Side-chain edits in a nanobody designed against a GntR family regulator

The target was a GntR family transcriptional regulator from Micrococcales, possibly a single domain of it.

Target sequence: MITLDAADPTPPFEQIRRQLTDEIRSGRLAHGYRLPSVRQLAGDLGIAAGTVARAYAELEQQGLLESSRAGTRVGDIAPIAPEALVAARLYAAALKGLGVGLDDAIRAVRVEWTAAT

Starting nanobody, numbered sequentially along the chain: EVQLVESGGGLVQPGGSLRLSCAASGRISGVYFMGWYRQAPGKGRELVAGIEANGGATGYADSVKGRFTISRDNAKNTLYLQMNSLRPEDTAVYYCAFELNKKSLRVRGDIEYWGQGTLVTVSS

The two are predicted to dock like this:
């Protein structure tokens, strides 16, 4: 389910785009999955249809979504490598067991990644 | 509709081996991830081994690497955990879990199934 966080300074269309990108790139939404119409999703979220339309348009431009007369579907794009997803799951589980929050888990990865050597 | 049943737990001496099985009692489609978790007394549940369903990639917690091997039989929707060189700190209730692909963006939560757990005790 897509959720909007009003306390997050990120604009609603970017929150939608990011969450859909995560679901598609993780493989939780498979190629060919039919998305709700712009109107349906906007109604569900209580926001303007133009906000959802912008998110869908940006995802289409990136190849993550494809539109046709039959509706909008997840595009044929390679998901994140399975080995990376399994590694991320183990990392998240370990940090949750230590009481580490999501923001610090991401920060720790960013720090170690940019250390390079 | 779908039930997971673990088996193969028991009492074993340090250095011993056990093989856990997790059988699904119904048809499952759209599996995304399968995993073995454990929970020792007074501790939280931890993921010890996992397998990504589509590519077959596996991963292990550091505490079990080289000793445990996760595998599956896709024809039977059965998940296995071979546990070798067991140590007293491996004592826990072991759970299997199957996680499915999302079916709807409009419904909160993923569909997941958990077994009832099987006790593994490693003691002299």
């Amino acid at each position: 389910m897509i959720t909007l966080d009003a306390a997050d300074p990120t604009p609603p269309f970017e929150q939608i785009r990011r969450q859909l990108t995560d679901e598609i790139r993780s493989g939780r939404l498979a190629h060919g999955y039919r998305l709700p119409s712009v109107r349906q999703l906007a109604g569900d979220l209580g926001i303007a249809a133009g906000t959802v339309a912008r998110a869908y348009a940006e995802l289409e431009q990136q190849g993550l979504l494809e539109s046709s007369r039959a509706g909008t579907r997840v595009g044929d794009i390679a998901p994140i490598a399975p080995e990376a997803l399994v590694a991320a799951r183990l990392y998240a589980a370990a940090l949750k067991g230590l009481g580490v929050g999501l923001d610090d888990a991401i920060r720790a990865v960013r720090v170690e990644w940019t250390a390079a050597t | 509709e779908v039930q997971l049943v673990e088996s193969g737990g028991g009492l074993v001496q340090p250095g011993g081996s056990l093989r856990l099985s997790c059988a699904a009692s119904g048809r499952i489609s759209g599996v995304y991830f399968m995993g073995w978790y454990r929970q020792a007394p007074g501790k939280g549940r931890e993921l010890v081994a996992g397998i990504e369903a589509n590519g077959g990639a596996t991963g292990y917690a550091d505490s079990v690497k080289g000793r445990f091997t996760i595998s599956r039989d896709n024809a039977k929707n059965t998940l296995y955990l071979q546990m070798n060189s067991l140590r007293p700190e491996d004592t826990a209730v072991y759970y299997c879990a199957f996680e499915l692909n999302k079916k709807s963006l409009r419904v909160r939560g993923d569909i997941e199934y958990w077994g009832q757990g099987t006790l593994v005790t490693v003691s002299s």

All structures and effects of edits described here were predicted by computation, not measured.

The first variant carried Leu100Asp, at a CDR3 residue of the nanobody that had no steady contact with the target. The edit was expected to hurt binding severely, and the starting sequence remained the working design. No reliable complex emerged. Leucine may support the loop from within, a role poorly suited to a charged side chain.

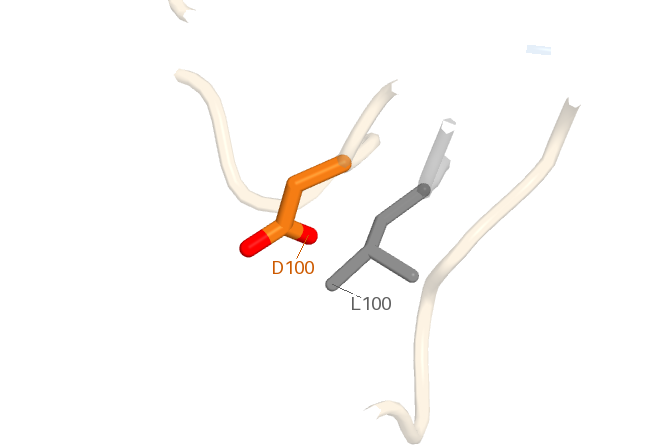
Leu100Asp, with no target residue near enough to draw; close-ups show old side chains in gray, new ones in orange and target residues in blue. These views use one predicted model apiece and draw its polar contacts as dashes; a bond that most other predictions lack is treated as absent in the text.

The next variant paired Leu100Lys with Phe33Leu in CDR1, where the phenylalanine had rested against the target's Arg89. Together they were expected to do great harm, and both were dropped. Again the nanobody could not be placed with confidence. Position 100 may tolerate neither charge, although the loss of the aromatic ring could also have been responsible.

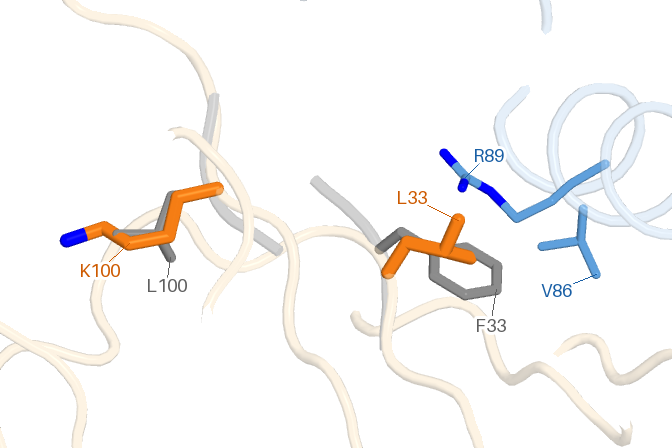
Phe33Leu and Leu100Lys, with target Val86 and Arg89.

Ala57Val in CDR2 was combined with Ile111Tyr in CDR3. The alanine had touched target Pro82 and Glu83, while the isoleucine had no regular partner. This pair was expected to help, and it entered the working design. Val57 kept the same neighbors and Tyr111 made no lasting contact. Valine may fill the space beside the proline more fully, but neither edit was tested alone.

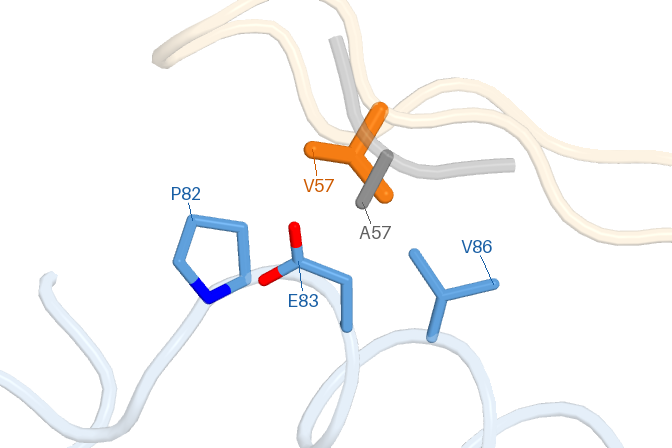
Ala57Val, with target Pro82, Glu83 and Val86.

Phe33Tyr, at the contact with target Arg89, came next with Leu105Phe. In CDR3, Leu105 had lain among target Leu20, Leu29, Tyr33 and Pro36, with a backbone hydrogen bond to that tyrosine. The edits were expected to hurt badly and were discarded. The model found no dependable binding position. A rigid ring may be too bulky for the leucine's hydrophobic site, or the added hydroxyl at nanobody position 33 may fit poorly.

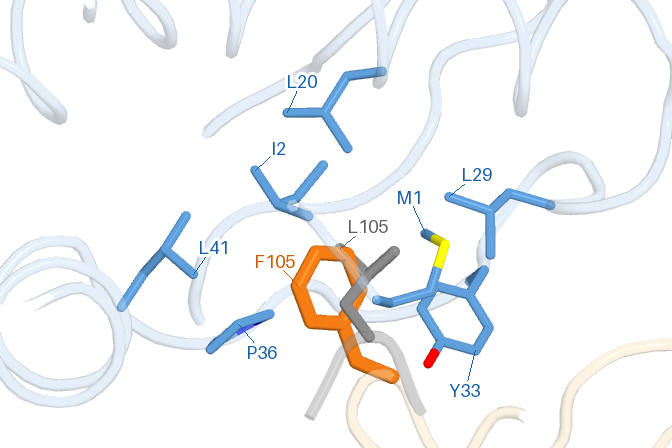
Leu105Phe, with target residues including Leu20, Leu29, Tyr33 and Pro36.

Glu99Tyr and Lys102Arg altered two charged CDR3 residues. Glu99 had formed salt bridges with target Arg28 and Arg89, and Lys102 had formed one with Glu23 while touching Leu29. The combination was expected to hurt, so the working design stood. Tyr99 only grazed Arg89. Arg102 kept the lysine's contacts and added a backbone hydrogen bond to Arg28, though it lay near that residue's positive charge. Losing the glutamate's two salt bridges was the likelier cause.

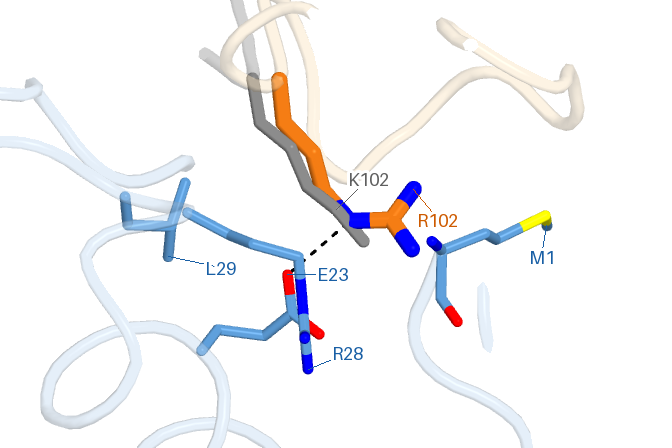
Lys102Arg, with target Met1, Glu23, Arg28 and Leu29.

Phe33Tyr, beside target Arg89, was then tried with Asn54Trp, at a CDR2 residue that had no consistent contact. These edits were expected to weaken binding greatly and were not kept. The new tyrosine still met Arg89 and the tryptophan reached target Pro79 and Pro82, but the nanobody's Glu52 lost touch with Pro82. The large indole may have displaced its neighbor, although the tyrosine, present in two poor variants, was also suspect.

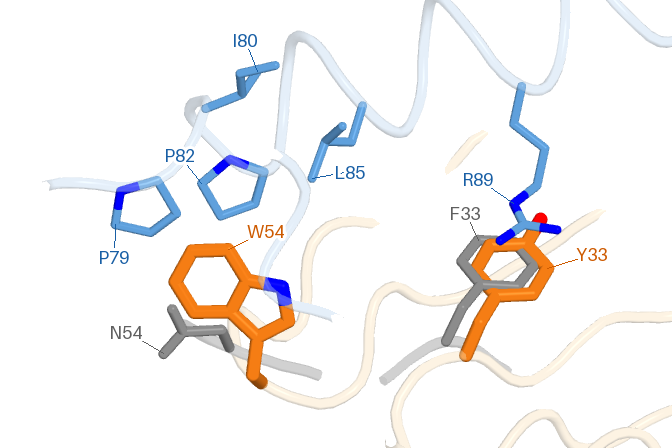
Asn54Trp and Phe33Tyr, with target Pro79, Ile80, Pro82, Leu85 and Arg89.

In CDR3, Asn101Arg accompanied a second use of Lys102Arg. Asn101 had only brushed target Arg28, whereas Lys102 had touched Leu29 and paired with Glu23. The two arginines were expected to help and were carried forward. Arg101 lightly touched Gly27 and Arg28. Arg102 preserved the salt bridge, lay against Arg28 despite their like charges, and again bonded to its backbone. That bond may have steadied the loop, though the credit could not be divided. The result also pointed to Glu99Tyr as the source of the earlier setback.

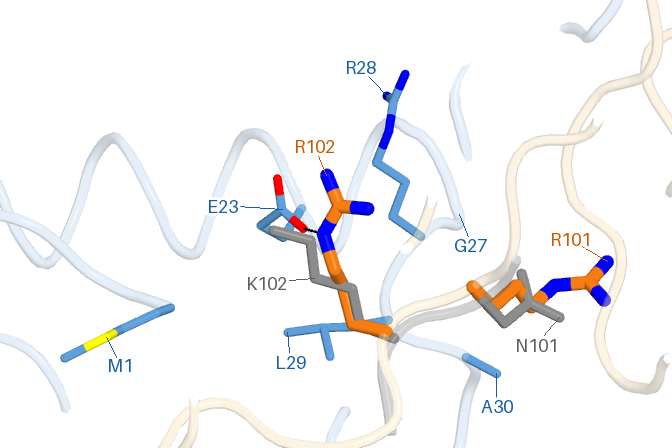
Lys102Arg and Asn101Arg, with target residues including Glu23, Gly27, Arg28 and Leu29.

Tyr32Ile changed a CDR1 residue that had covered target Ser26, Gly27 and Arg28, hydrogen bonding to Arg28 and the Ser26 backbone. On its own, this edit was expected to help, and the working design took it up. Ile32 touched only Arg28, but the nanobody's Glu52 gained contact with target Leu85 and a salt bridge to Arg89. The smaller side chain may have let the nanobody settle more favorably, outweighing the lost hydrogen bonds.

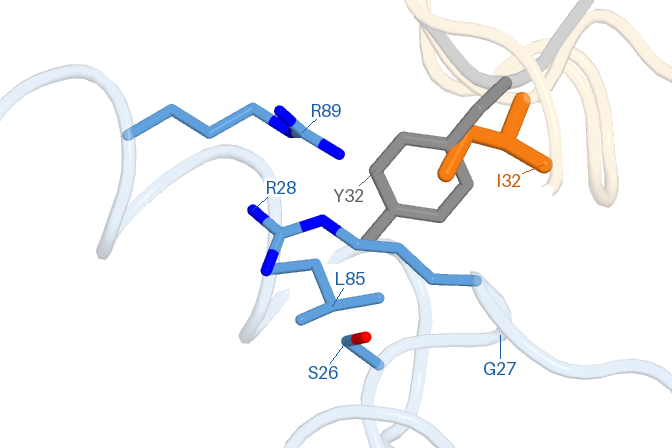
Tyr32Ile, with target Ser26, Gly27, Arg28, Leu85 and Arg89.

Gly55Ser in CDR2 was tested with Val107Pro in CDR3. The glycine had no stable contact, and the valine had just reached target Met1. Little difference in binding was expected, and neither edit was retained. Ser55 met target Pro82, Pro107 still skimmed Met1, and the nanobody's Leu105 gained a backbone hydrogen bond to target Ile2. Meanwhile, Glu52 lost Leu85 and Arg89, so gains and losses may have canceled.

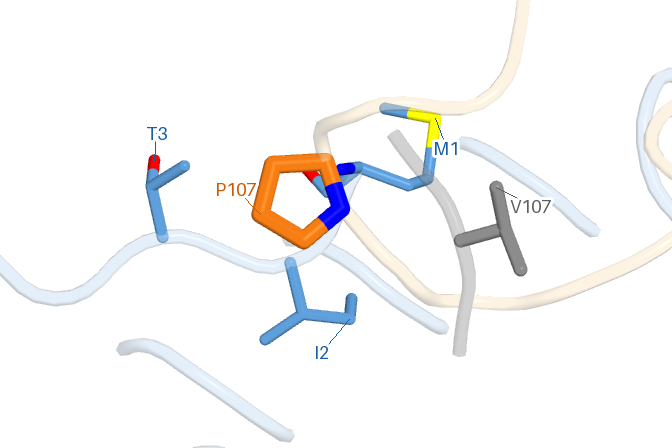
Val107Pro, with target Met1, Ile2 and Thr3 and the old nanobody overlaid on the new pose.

Leu105Ile and Tyr111His followed. The leucine had nestled against target Ile2, Leu29, Tyr33 and Pro36, while the nanobody's tyrosine had no steady partner. The pair was expected neither to help nor to hurt, leaving the working design as it was. Ile105 lost Ile2 but kept the other contacts and the backbone hydrogen bond to Tyr33, and His111 formed no regular contact. The hydrophobic site seemed to accept either aliphatic shape.

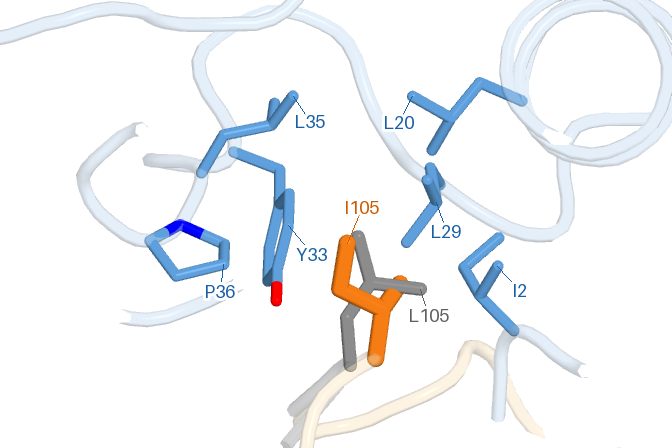
Leu105Ile, with target residues including Ile2, Leu29, Tyr33 and Pro36.

Asn54Asp placed a negative charge on a residue that by now rested on target Pro82. Its expected effect was negligible, and it was not adopted. Aspartate kept the contact, although the nanobody's Glu52 slipped away from target Leu85. The two side chains are nearly the same size, which probably mattered more here than charge.

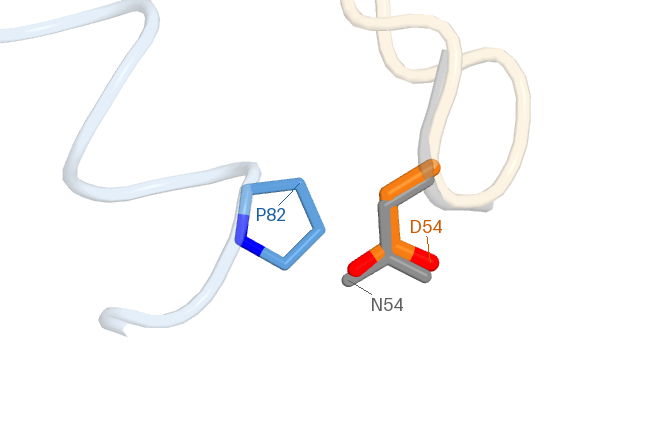
Asn54Asp, with target Pro82.

Val31Ile enlarged a CDR1 residue that had no persistent contact with the target. Binding was expected to stay much the same, and valine was kept. Isoleucine likewise found no partner, so its extra carbon presumably had little to act on. Glu52 again lost target Leu85, suggesting that this contact was marginal.

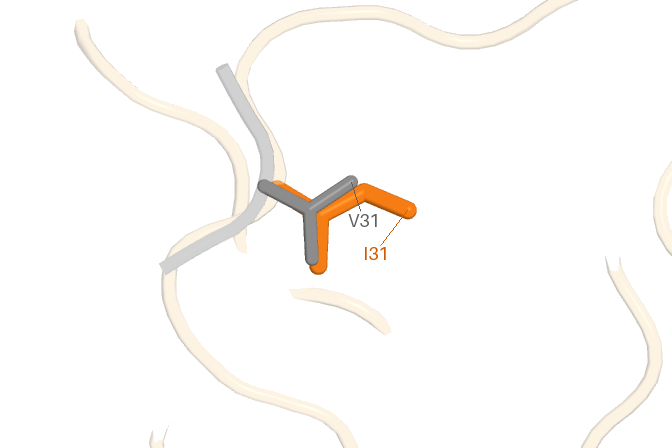
Val31Ile, with no target residue near enough to draw.

Phe33Asp and Arg102Glu introduced two acids. Phe33 had leaned on target Arg89, and Arg102 had made a salt bridge with Glu23 and a backbone bond with Arg28. The edits were expected to hurt heavily and were rejected. No credible arrangement of the complex resulted. Glutamate would probably repel Glu23, and aspartate lacks the flat surface that a ring offers to arginine, so either could have been responsible.

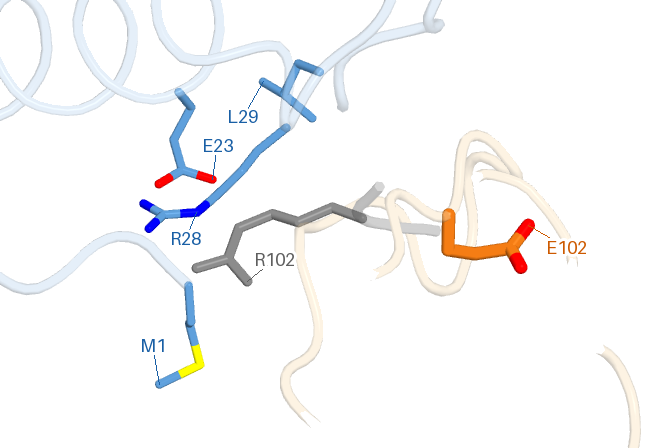
Arg102Glu overlaid on the earlier design's pose, with target Met1, Glu23, Arg28 and Leu29.

Glu52Val shortened a CDR2 side chain that had run along target Pro82, Leu85, Val86 and Arg89, forming a salt bridge with the arginine. This single edit was expected to hurt, and glutamate stayed. Valine touched only Pro82 and Val86. It apparently lacked the reach and the charge to engage the rest of this helix.

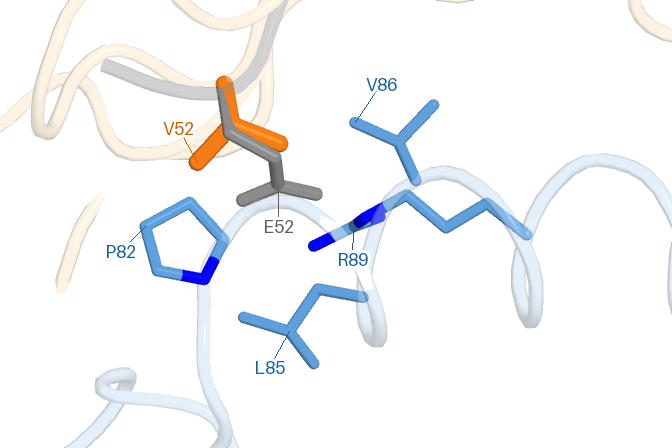
Glu52Val, with target Pro82, Leu85, Val86 and Arg89.

Glu52Met was paired with Arg102Trp, replacing the salt-bridge partners of target Arg89 and Glu23, respectively. Here the edits were expected to weaken binding, and the working design was unchanged. Met52 retained all four of the glutamate's neighbors, while Trp102 touched Met1, Glu23 and Arg28 and kept the backbone bond. Both salt bridges were gone, however, as was the contact of the nanobody's Asn54 with Pro82. Packing alone seemed unable to replace charge pairing at one or both sites.

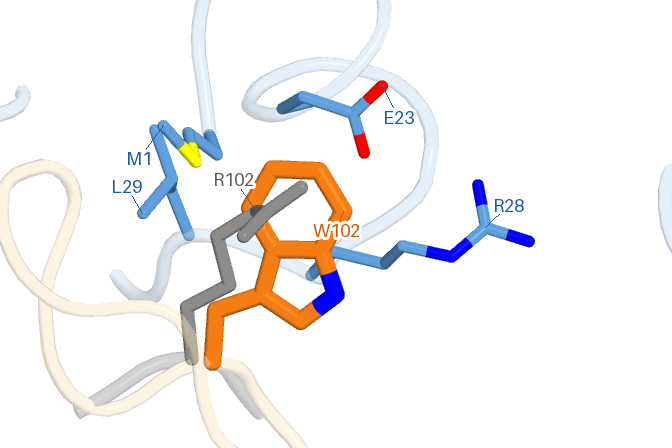
Arg102Trp, with target Met1, Glu23, Arg28 and Leu29.

Thr58His in CDR2 was combined with Glu99Lys. The threonine had only a faint contact with target Val86, whereas the glutamate had bridged Arg28 and Arg89. These edits were expected to be very damaging and were set aside. The complex could not be modeled with confidence. A lysine between two arginines would probably be repelled, although a contribution from the histidine could not be excluded.

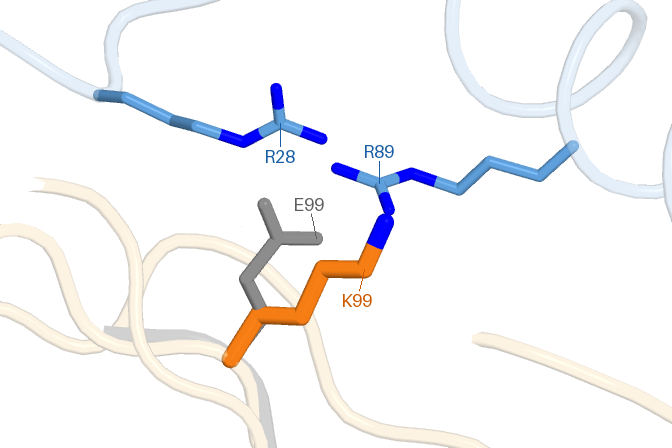
Glu99Lys overlaid on the earlier design's pose, with target Arg28 and Arg89.

The best design overall carried Tyr32Ile, Ala57Val, Asn101Arg, Lys102Arg and Ile111Tyr. It had a confidently modeled interface and was expected to bind far better than the starting nanobody.

Final sequence: EVQLVESGGGLVQPGGSLRLSCAASGRISGVIFMGWYRQAPGKGRELVAGIEANGGVTGYADSVKGRFTISRDNAKNTLYLQMNSLRPEDTAVYYCAFELRRKSLRVRGDYEYWGQGTLVTVSS

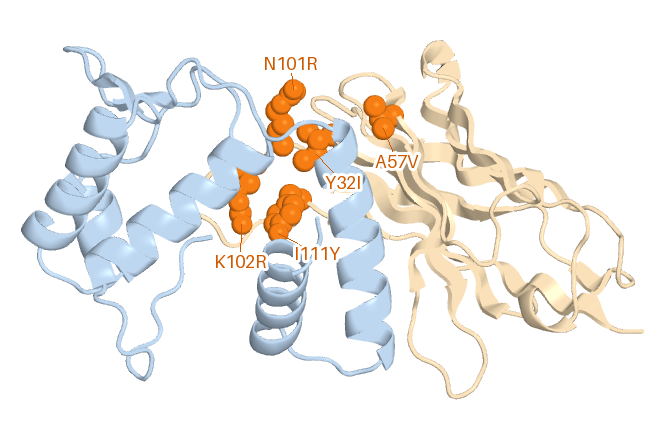
The final complex, with the target in pale blue, the nanobody in pale orange and side chains differing from the start as orange spheres.

The predictions favored a nanobody that matched the target's charges: glutamate at position 99 between target Arg28 and Arg89, glutamate at 52 along the helix from Pro82 to Arg89, and a basic residue at 102 facing Glu23. They also favored leucine or isoleucine at 105 against target Leu29, Tyr33 and Pro36, isoleucine over tyrosine at 32 beside Arg28, and, as parts of paired edits, valine at 57 and arginine at 101. The nanobody's Arg106, paired with target Asp44, and framework Leu47, against Arg89 and Leu90, belonged to the interface but were never varied.

The predictions argued against removing or reversing the charges at 52, 99 and 102, and against charging position 100. Replacing Phe33 or placing large rings at 54 or 105 also appeared unfavorable, though these edits were only seen in combinations. Modest substitutions at 31, 54, 55, 107 and 111 made little predicted difference.